# Changing a nanobody against a bacterial STAS domain-containing protein

The target, a bacterial STAS domain-containing protein: MENKNFTLNFKTSGTVTIVEFSGYLAAGVTERLVPEVESRLVQGCRNFLFDFRGVTMLESAAVAGILSTTEKIVDERQGYLAFCNLNDVSQRVLEMVGVFLYAGCFDTAEEAIAEMTD

The starting binder, a nanobody (VHH): DVQLQESGGGLVQAGGSLRLSCAASGSIDSFNVLGWWRQAPGKEREFVARILGRRLINLADSVKGRFTISIDSAENTLALQMNRLKPEDTAVYYCFAFSRGSYWGQGTQVTVSS

Predicted complex (target, then binder):
Amino acid sequence: MENKNFTLNFKTSGTVTIVEFSGYLAAGVTERLVPEVESRLVQGCRNFLFDFRGVTMLESAAVAGILSTTEKIVDERQGYLAFCNLNDVSQRVLEMVGVFLYAGCFDTAEEAIAEMTD
Amino acid sequence: DVQLQESGGGLVQAGGSLRLSCAASGSIDSFNVLGWWRQAPGKEREFVARILGRRLINLADSVKGRFTISIDSAENTLALQMNRLKPEDTAVYYCFAFSRGSYWGQGTQVTVSS
């Protein structure tokens, strides 16, 4: 069964903007993720946590969007980004494209938020 | 063009401590990502520690509780304090910096004998 549905849920914990990814991450991720992150960046948000707990599949088109968004947060806007709850495959893929040169990686959202809060 | 130079490596007995330093040719405070990576013989380079924006610290699970990453603004260095060293920590340690470009040091050897 092929089902390329995904969700992005944006929420806040203190100064941290949390993006909860769920489902099958494919080409459509970029078209949702980029404008919603840009909106928060324009509002002054600078601390982002990408939570992958619900992710079942990560296609290359979604990886490209995630990388582009990482660069926008960290390089263009001088913000901070971390990932959490990555399965082994997602972590390896993001590592290969160089995301973790620029972003943190934590096991859980709670661990990440504790380091990012204040 | 930024140049990074590691120092402080060497031979140490298991259970011992070492402090690595990384000097930058420009102000260390100008980088929004600073970190340490390491590479053991026959293995891929792996993440050890990073500091984002001088405040967000991320450590690899294998070094938590033993290693501390910090910036010494007075010395203009990134430091890695390594305590309770294990033979598994034996590697070449590389300093990494990012701001508008990625920069790596040449590496410093750490050897932990049993």

The site on the target combines helical residues (V74, D75, F100 to Y102, E111, E115 and M116), strand residues (Y80 and G104 to F106) and the loops beside them. Numbering runs sequentially along each chain, without an antibody scheme.

At the start, the binder's W37, F96 and W104 gather around target L101, while its V33 and F98 rest against target Y102. Binder N32, R50 and N58 form hydrogen bonds to the target's backbone, and binder K64 makes a salt bridge with target E111.

Every structure described here, and every gain, loss or lack of effect, is a computational estimate and not a measurement. Each mutant is built from and compared with the template, meaning the best design so far.

Mutant 1. A change is made to the binder: F98→I, in CDR3. The predicted outcome for binding is essentially no change. Phenylalanine lies against target D75 and Y102, whereas isoleucine reaches only Y102. Meanwhile, binder N32 gains contact with target Q78 and Y80 and a hydrogen bond to the G79 backbone, which may offset the loss. The template keeps F98.

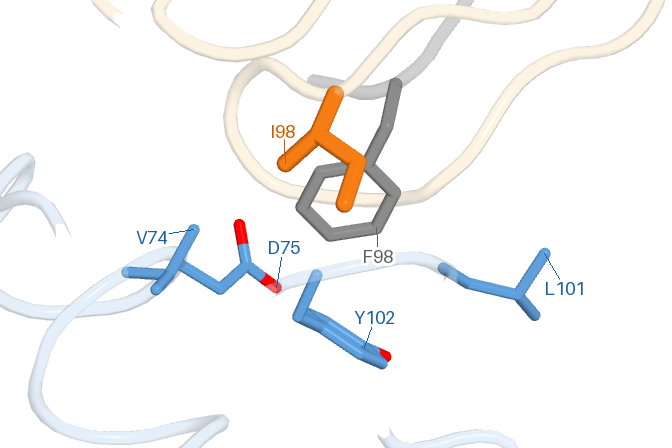
Binder F98→I beside target V74, D75, L101 and Y102, with the old side chain gray, the new one orange and target residues blue. Here and below, any dashes link polar atoms that lie close in one sampled model; the discussion ignores those that don't recur across predictions.

Mutant 2. The change considered here is R100→E, in CDR3: predicted binding worsens. The arginine only grazes target D75 and Q78, and the mutant cannot be placed reliably on the target. A likely explanation is that glutamate brings a negative charge near the acidic D75. The change is dropped.

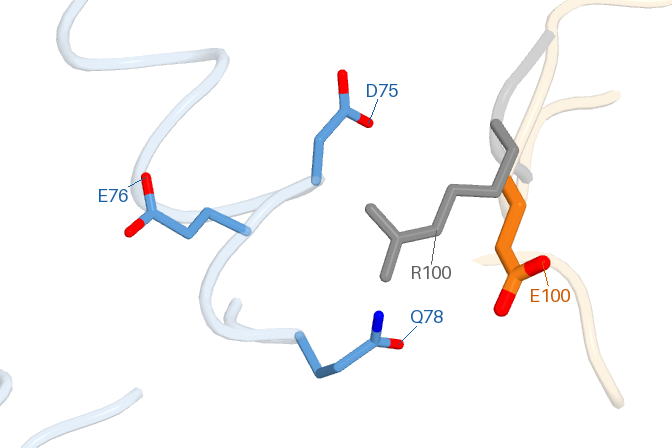
Binder R100→E with target D75, E76 and Q78.

Mutant 3. Following L56→I, in CDR2, predicted binding to the target is greatly enhanced. Leucine touches target F106 and M116; isoleucine keeps M116 and trades F106 for Y80. The two side chains are equal in size, but isoleucine branches nearer the backbone, a shape that may fit this hydrophobic surface better. This mutant becomes the template.

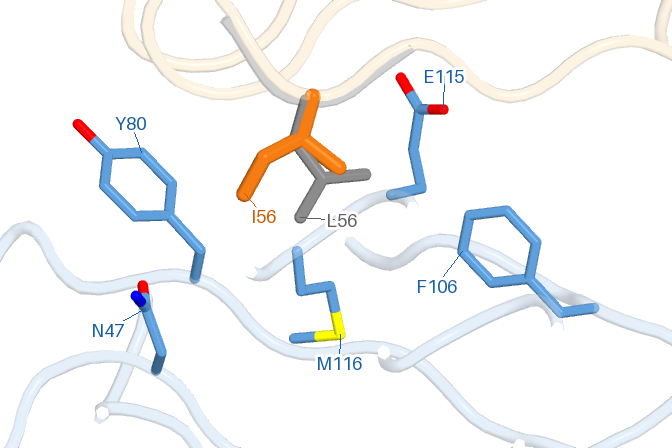
Binder L56→I with target N47, Y80, F106, E115 and M116.

Mutant 4. Where G53→V, N58→H and F98→W are made, the binder's computed affinity falls steeply. In the template, G53 just reaches target Y80, N58 bonds to the backbone of target C105, and F98 meets target V74, D75 and Y102. No dependable complex emerges for the mutant. All three replacements are larger, so crowding is plausible, but none can be blamed individually. The template stands.

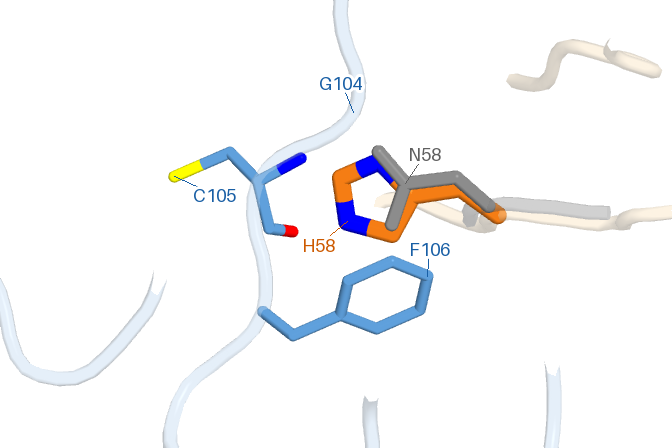
Binder N58→H with target G104, C105 and F106.

Mutant 5. After L34→M, I57→R and S99→G, one in each CDR, the modelled interface is plausibly more stable. Positions 34 and 99 have no persistent target contact before or after, and position 57 keeps its backbone hydrogen bond to target E115. Elsewhere, binder N32 gains contact with target Q78 and a bond to the G79 backbone, and binder R50 gains contact with target F100. Binder R100 loses the salt bridge and hydrogen bond it makes with target D75 in the template. Arginine may suit the acidic surroundings of E115, but contacts at the changed positions do not explain the gain. All three changes enter the template.

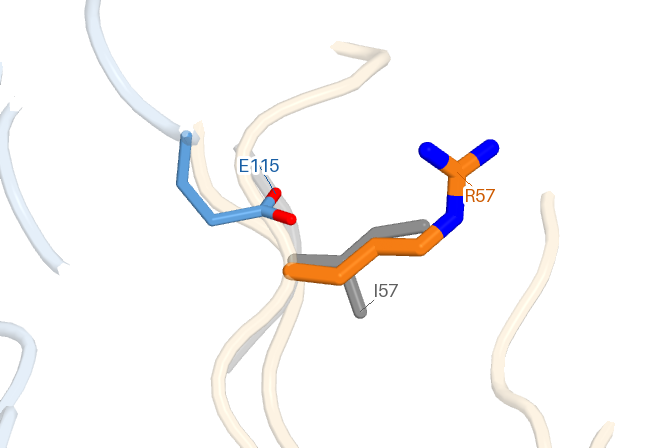
Binder I57→R with target E115.

Mutant 6. Three changes are made to the binder: V33→W, N58→Y and F96→L. The predicted outcome is a large decline in binding. In the template, V33 touches target Y102, F96 touches target L101, and N58 lies along the target's G104 to F106 strand. The mutant's placement is uncertain. The new rings may be too bulky, and tyrosine probably cannot reproduce asparagine's bond to the C105 backbone. None of the changes is kept.

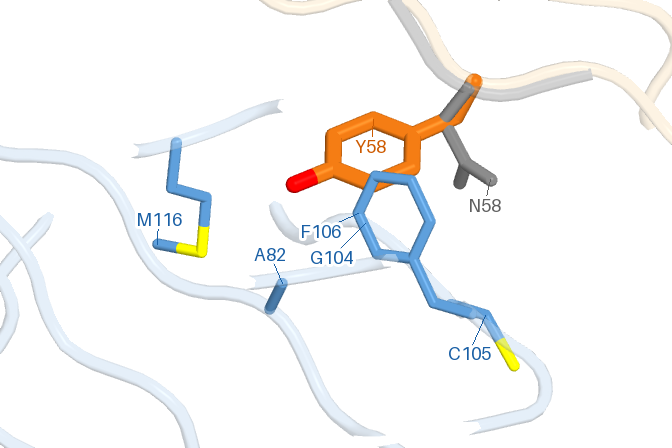
Binder N58→Y with target G104, C105 and F106, the mutant laid onto the template's pose.

Mutant 7. Here the changes are I56→M, R57→W and F96→V: predicted binding worsens sharply. The template's I56 nestles against target Y80, E115 and M116, its R57 backbone bonds to E115, and its F96 meets L101. Without a trustworthy model of the mutant complex, we can only suspect that losing the branch at 56, the charge at 57 or the ring at 96 is costly. The template is retained.

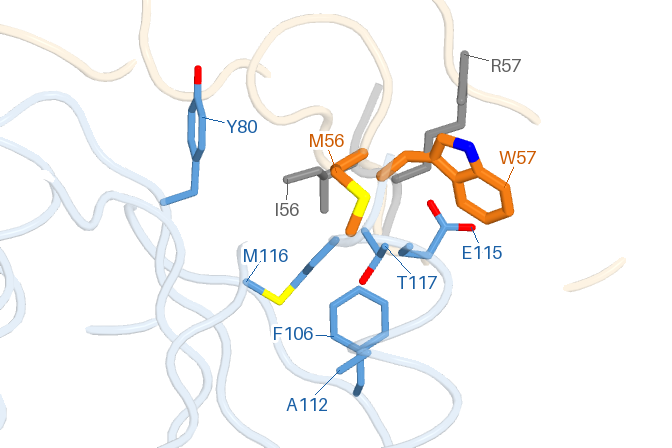
Binder I56→M and R57→W with target Y80, F106, E115 and M116, overlaid on the template's pose.

Mutant 8. Following N32→S, L52→D and S102→I, expected binding is greatly reduced. Beforehand, binder N32 bonds to the backbone of target V74 and G79, L52 leans on target Y80, and S102 brushes target Y102. The new contacts cannot be assigned with confidence. Serine may be too short for those bonds, and aspartate would put a charge against an aromatic face. The changes are discarded.

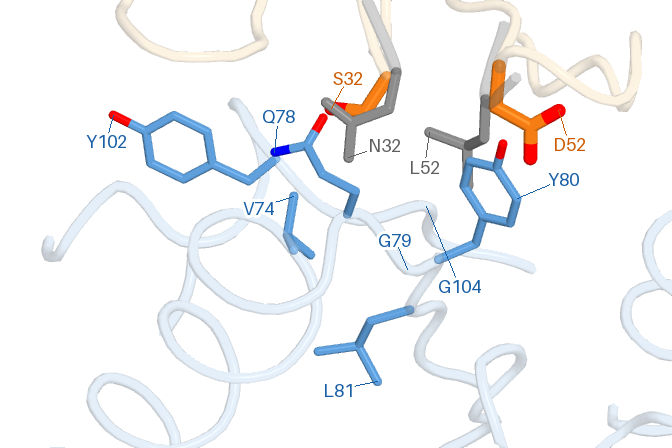
Binder N32→S and L52→D with target V74, Q78, G79 and Y80, overlaid on the template's pose.

Mutant 9. Where N32→D, R55→I and S102→Y are made, predicted affinity drops a long way. The binder docks differently. Its D32 now bonds to target S60 and A61 in place of V74 and G79, and its new tyrosine meets target V93 and M96. Binder R55 bonds to the backbone of target E115, M116 and T117 in the template, but I55 finds no lasting partner. The fresh contacts apparently fail to make up for the original arrangement, and the template stays.

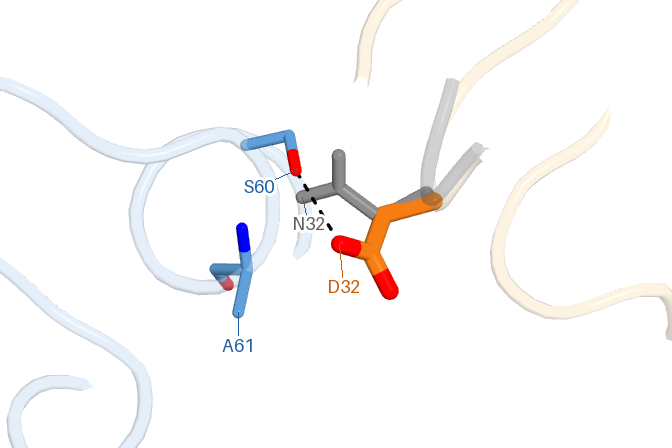
Binder N32→D with target S60 and A61, the template laid onto the mutant's pose.

Mutant 10. After N32→Y alone, the modelled interface is plausibly much less stable. Tyrosine touches target V74 and Q78 and forms a hydrogen bond to Q78, but asparagine's bonds to the V74 and G79 backbone are gone. Binder L52 also loses target Y80, and binder F98 loses target V74. The long ring seems both to sacrifice backbone bonding and to disturb nearby packing. It is not carried forward.

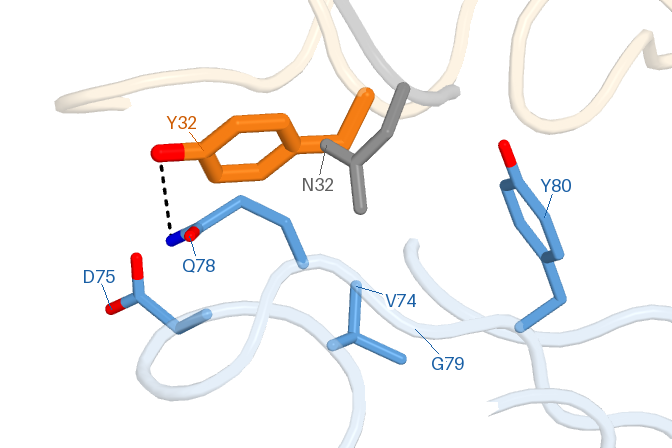
Binder N32→Y with target V74, D75, Q78, G79 and Y80.

Mutant 11. The binder receives N32→S, R50→D and L52→I. The computed outcome is a large decline in binding. Besides altering the partners of target G79 and Y80, this removes binder R50, which bonds to the backbone of target F100 and A103 and lies against G104. No convincing binding mode is found. Aspartate lacks arginine's reach and hydrogen-bond donors, a plausible cause, though the other changes may contribute. The template is unchanged.

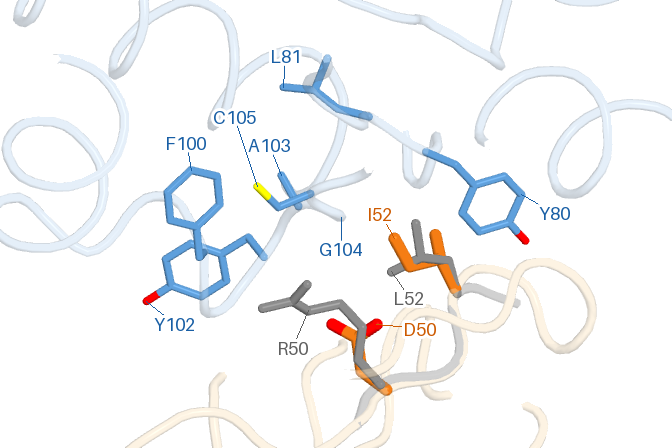
Binder R50→D and L52→I with target Y80, F100, A103 and G104, overlaid on the template's pose.

Mutant 12. The combination examined here is R50→S, N58→V and F98→I: predicted binding worsens greatly. The mutant has no well-defined position on the target. F98→I alone is about neutral in the starting binder, so suspicion falls on the other two changes, although the template now differs. Serine probably cannot span the gap to target F100 and A103, and valine's side chain cannot form a hydrogen bond to target C105. All three are left behind.

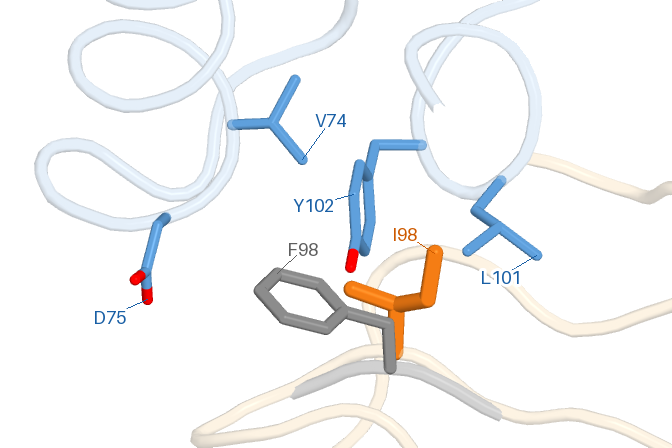
Binder F98→I with target V74, D75, L101 and Y102, overlaid on the template's pose.

Mutant 13. Following R55→K, N58→P and F96→M, modelled binding is strongly reduced. The original residues engage the target's C-terminal end, the C105 backbone and L101, respectively; where their replacements sit is unclear. Lysine keeps the charge but not arginine's broad array of donors, proline removes an amide side chain and constrains the backbone, and methionine gives up a flat ring. Any of these could matter, and none is adopted.

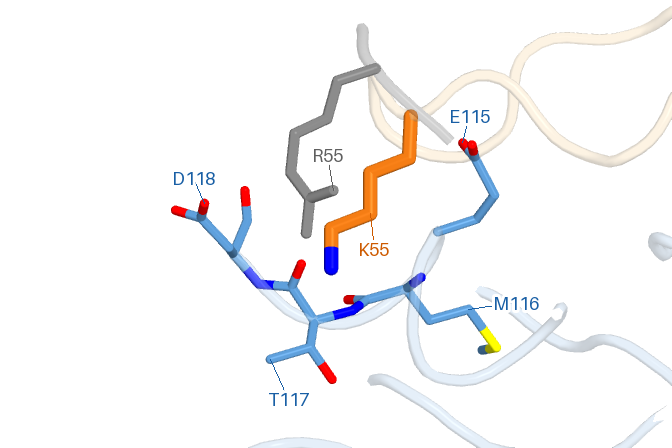
Binder R55→K with target E115, M116, T117 and D118, overlaid on the template's pose.

Mutant 14. Where N32→S, G53→V and R57→Y are made, expected affinity falls sharply. No reliable complex is obtained. Serine may forfeit the bonds to target V74 and G79, and valine may crowd the spot where glycine skims target Y80. Binder position 57 bonds to target E115 through its backbone, so tyrosine's role is harder to infer. The template remains.

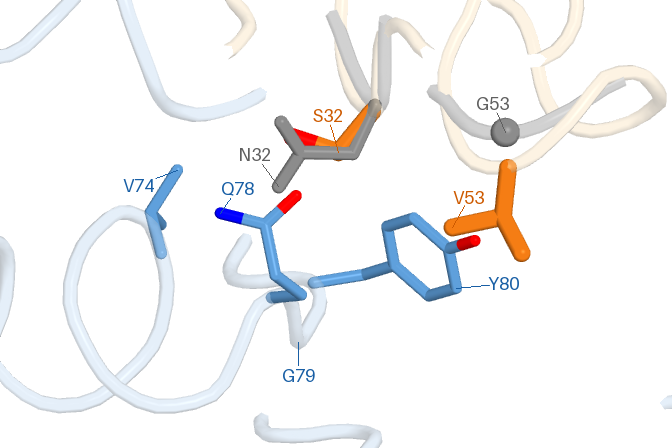
Binder N32→S and G53→V with target V74, Q78, G79 and Y80, overlaid on the template's pose.

Mutant 15. After R50→L, L52→S and S102→T, the predicted interface is plausibly far less stable. The mutant's contacts are too uncertain to read. Leucine cannot supply R50's hydrogen bonds to target F100 and A103, and serine offers target Y80 little nonpolar surface. These seem likelier causes than altering binder S102, which hardly meets the target, but the effects are not separated. The changes are set aside.

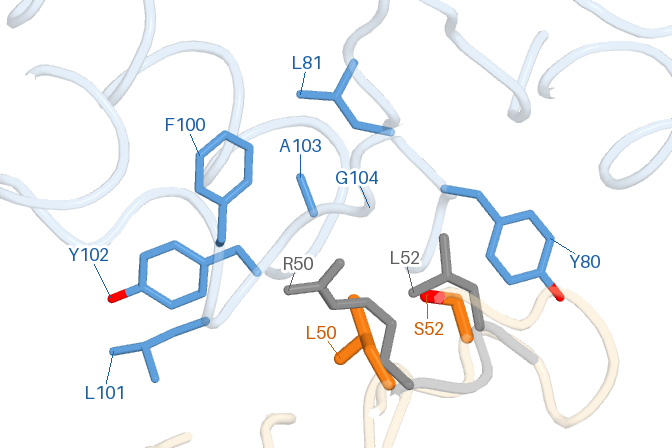
Binder R50→L and L52→S with target Y80, F100, A103 and G104.

Mutant 16. Three changes are made to the binder: N32→H, F98→Y and R100→G. The predicted outcome for binding is an improvement. H32 gives up the bond to target V74 but keeps the one to the G79 backbone, and lies against Q78, G79 and Y80. Y98 loses contact with target V74, stays against D75 and Y102, and adds a hydrogen bond to D75, a natural partner for its hydroxyl. Binder position 100 has no consistent contact before or after, and binder R55 gains a bond to target N47. The histidine's packing and the new bonds may each help, but credit belongs to the set, which enters the template.

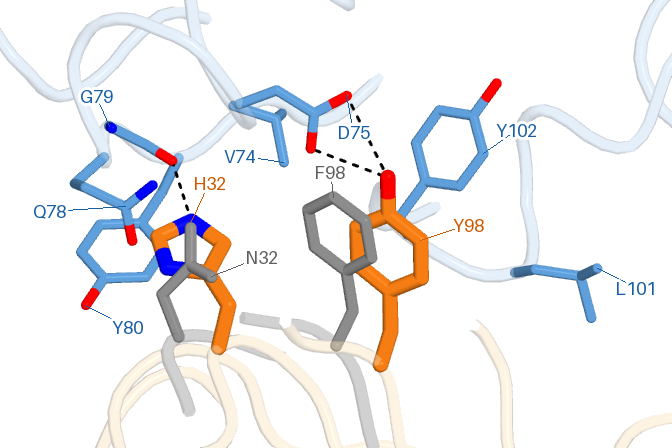
Binder N32→H and F98→Y with target V74, D75, Q78, G79, Y80 and Y102.

Mutant 17. The change considered here is G53→W: predicted binding worsens greatly. Where glycine scarcely reaches target Y80, tryptophan covers Q78, G79 and Y80. Binder H32, however, loses its contacts with G79 and Y80, including the backbone hydrogen bond. The two side chains appear to compete for one patch, so the added packing comes at a neighbor's expense. The template keeps G53.

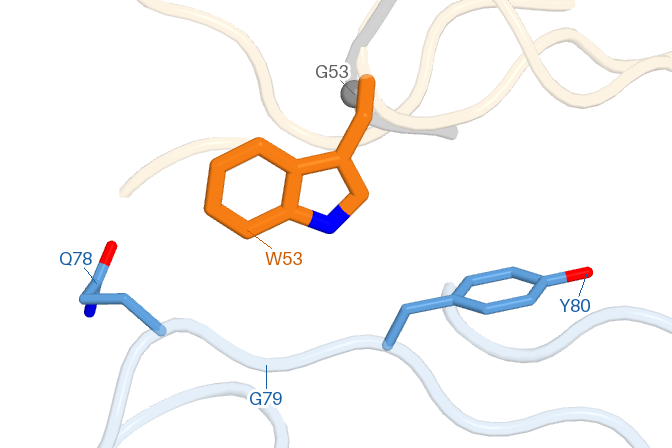
Binder G53→W with target Q78, G79 and Y80.

The best design overall is mutant 16: DVQLQESGGGLVQAGGSLRLSCAASGSIDSFHVMGWWRQAPGKEREFVARILGRRIRNLADSVKGRFTISIDSAENTLALQMNRLKPEDTAVYYCFAYGGGSYWGQGTQVTVSS

It carries N32→H, L34→M, L56→I, I57→R, F98→Y, S99→G and R100→G. Its predicted binding is far better than that of the starting nanobody, and its interface is modelled with confidence.

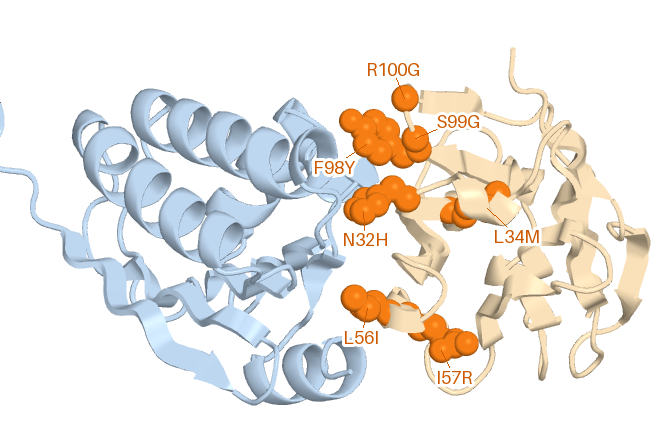
The whole final complex, with the target pale blue, the binder pale orange and the side chains that differ from the start as orange spheres.

For this target, the predictions favor a binder that combines hydrophobic packing with hydrogen bonds to exposed backbone. In the best design, binder W37, F96 and W104 surround target L101, V33 and Y98 meet target Y102, and L52 and I56 cover target Y80. Isoleucine at 56 is the only change predicted to help when made alone. Position 98 tolerates isoleucine in the starting binder, while tyrosine there also bonds to target D75.

On the polar side, the predictions favor a compact residue at binder position 32, histidine or asparagine, that can bond to the target's G79 backbone. They also favor keeping R50 for the backbone of target F100 and A103, N58 for that of C105, and R55 for the target's C-terminal end, although these three are only ever changed alongside others. The positive charges of binder R55 and K64 complement target D118, D107 and E111.

The predictions argue against tyrosine at binder position 32, bulk in place of G53 and a negative charge at 100. They also disfavor every combination tried that replaces binder R50, L52, R55, N58 or F96. On this surface, a new contact is unlikely to help if it costs an existing hydrogen bond to the target's G79 backbone.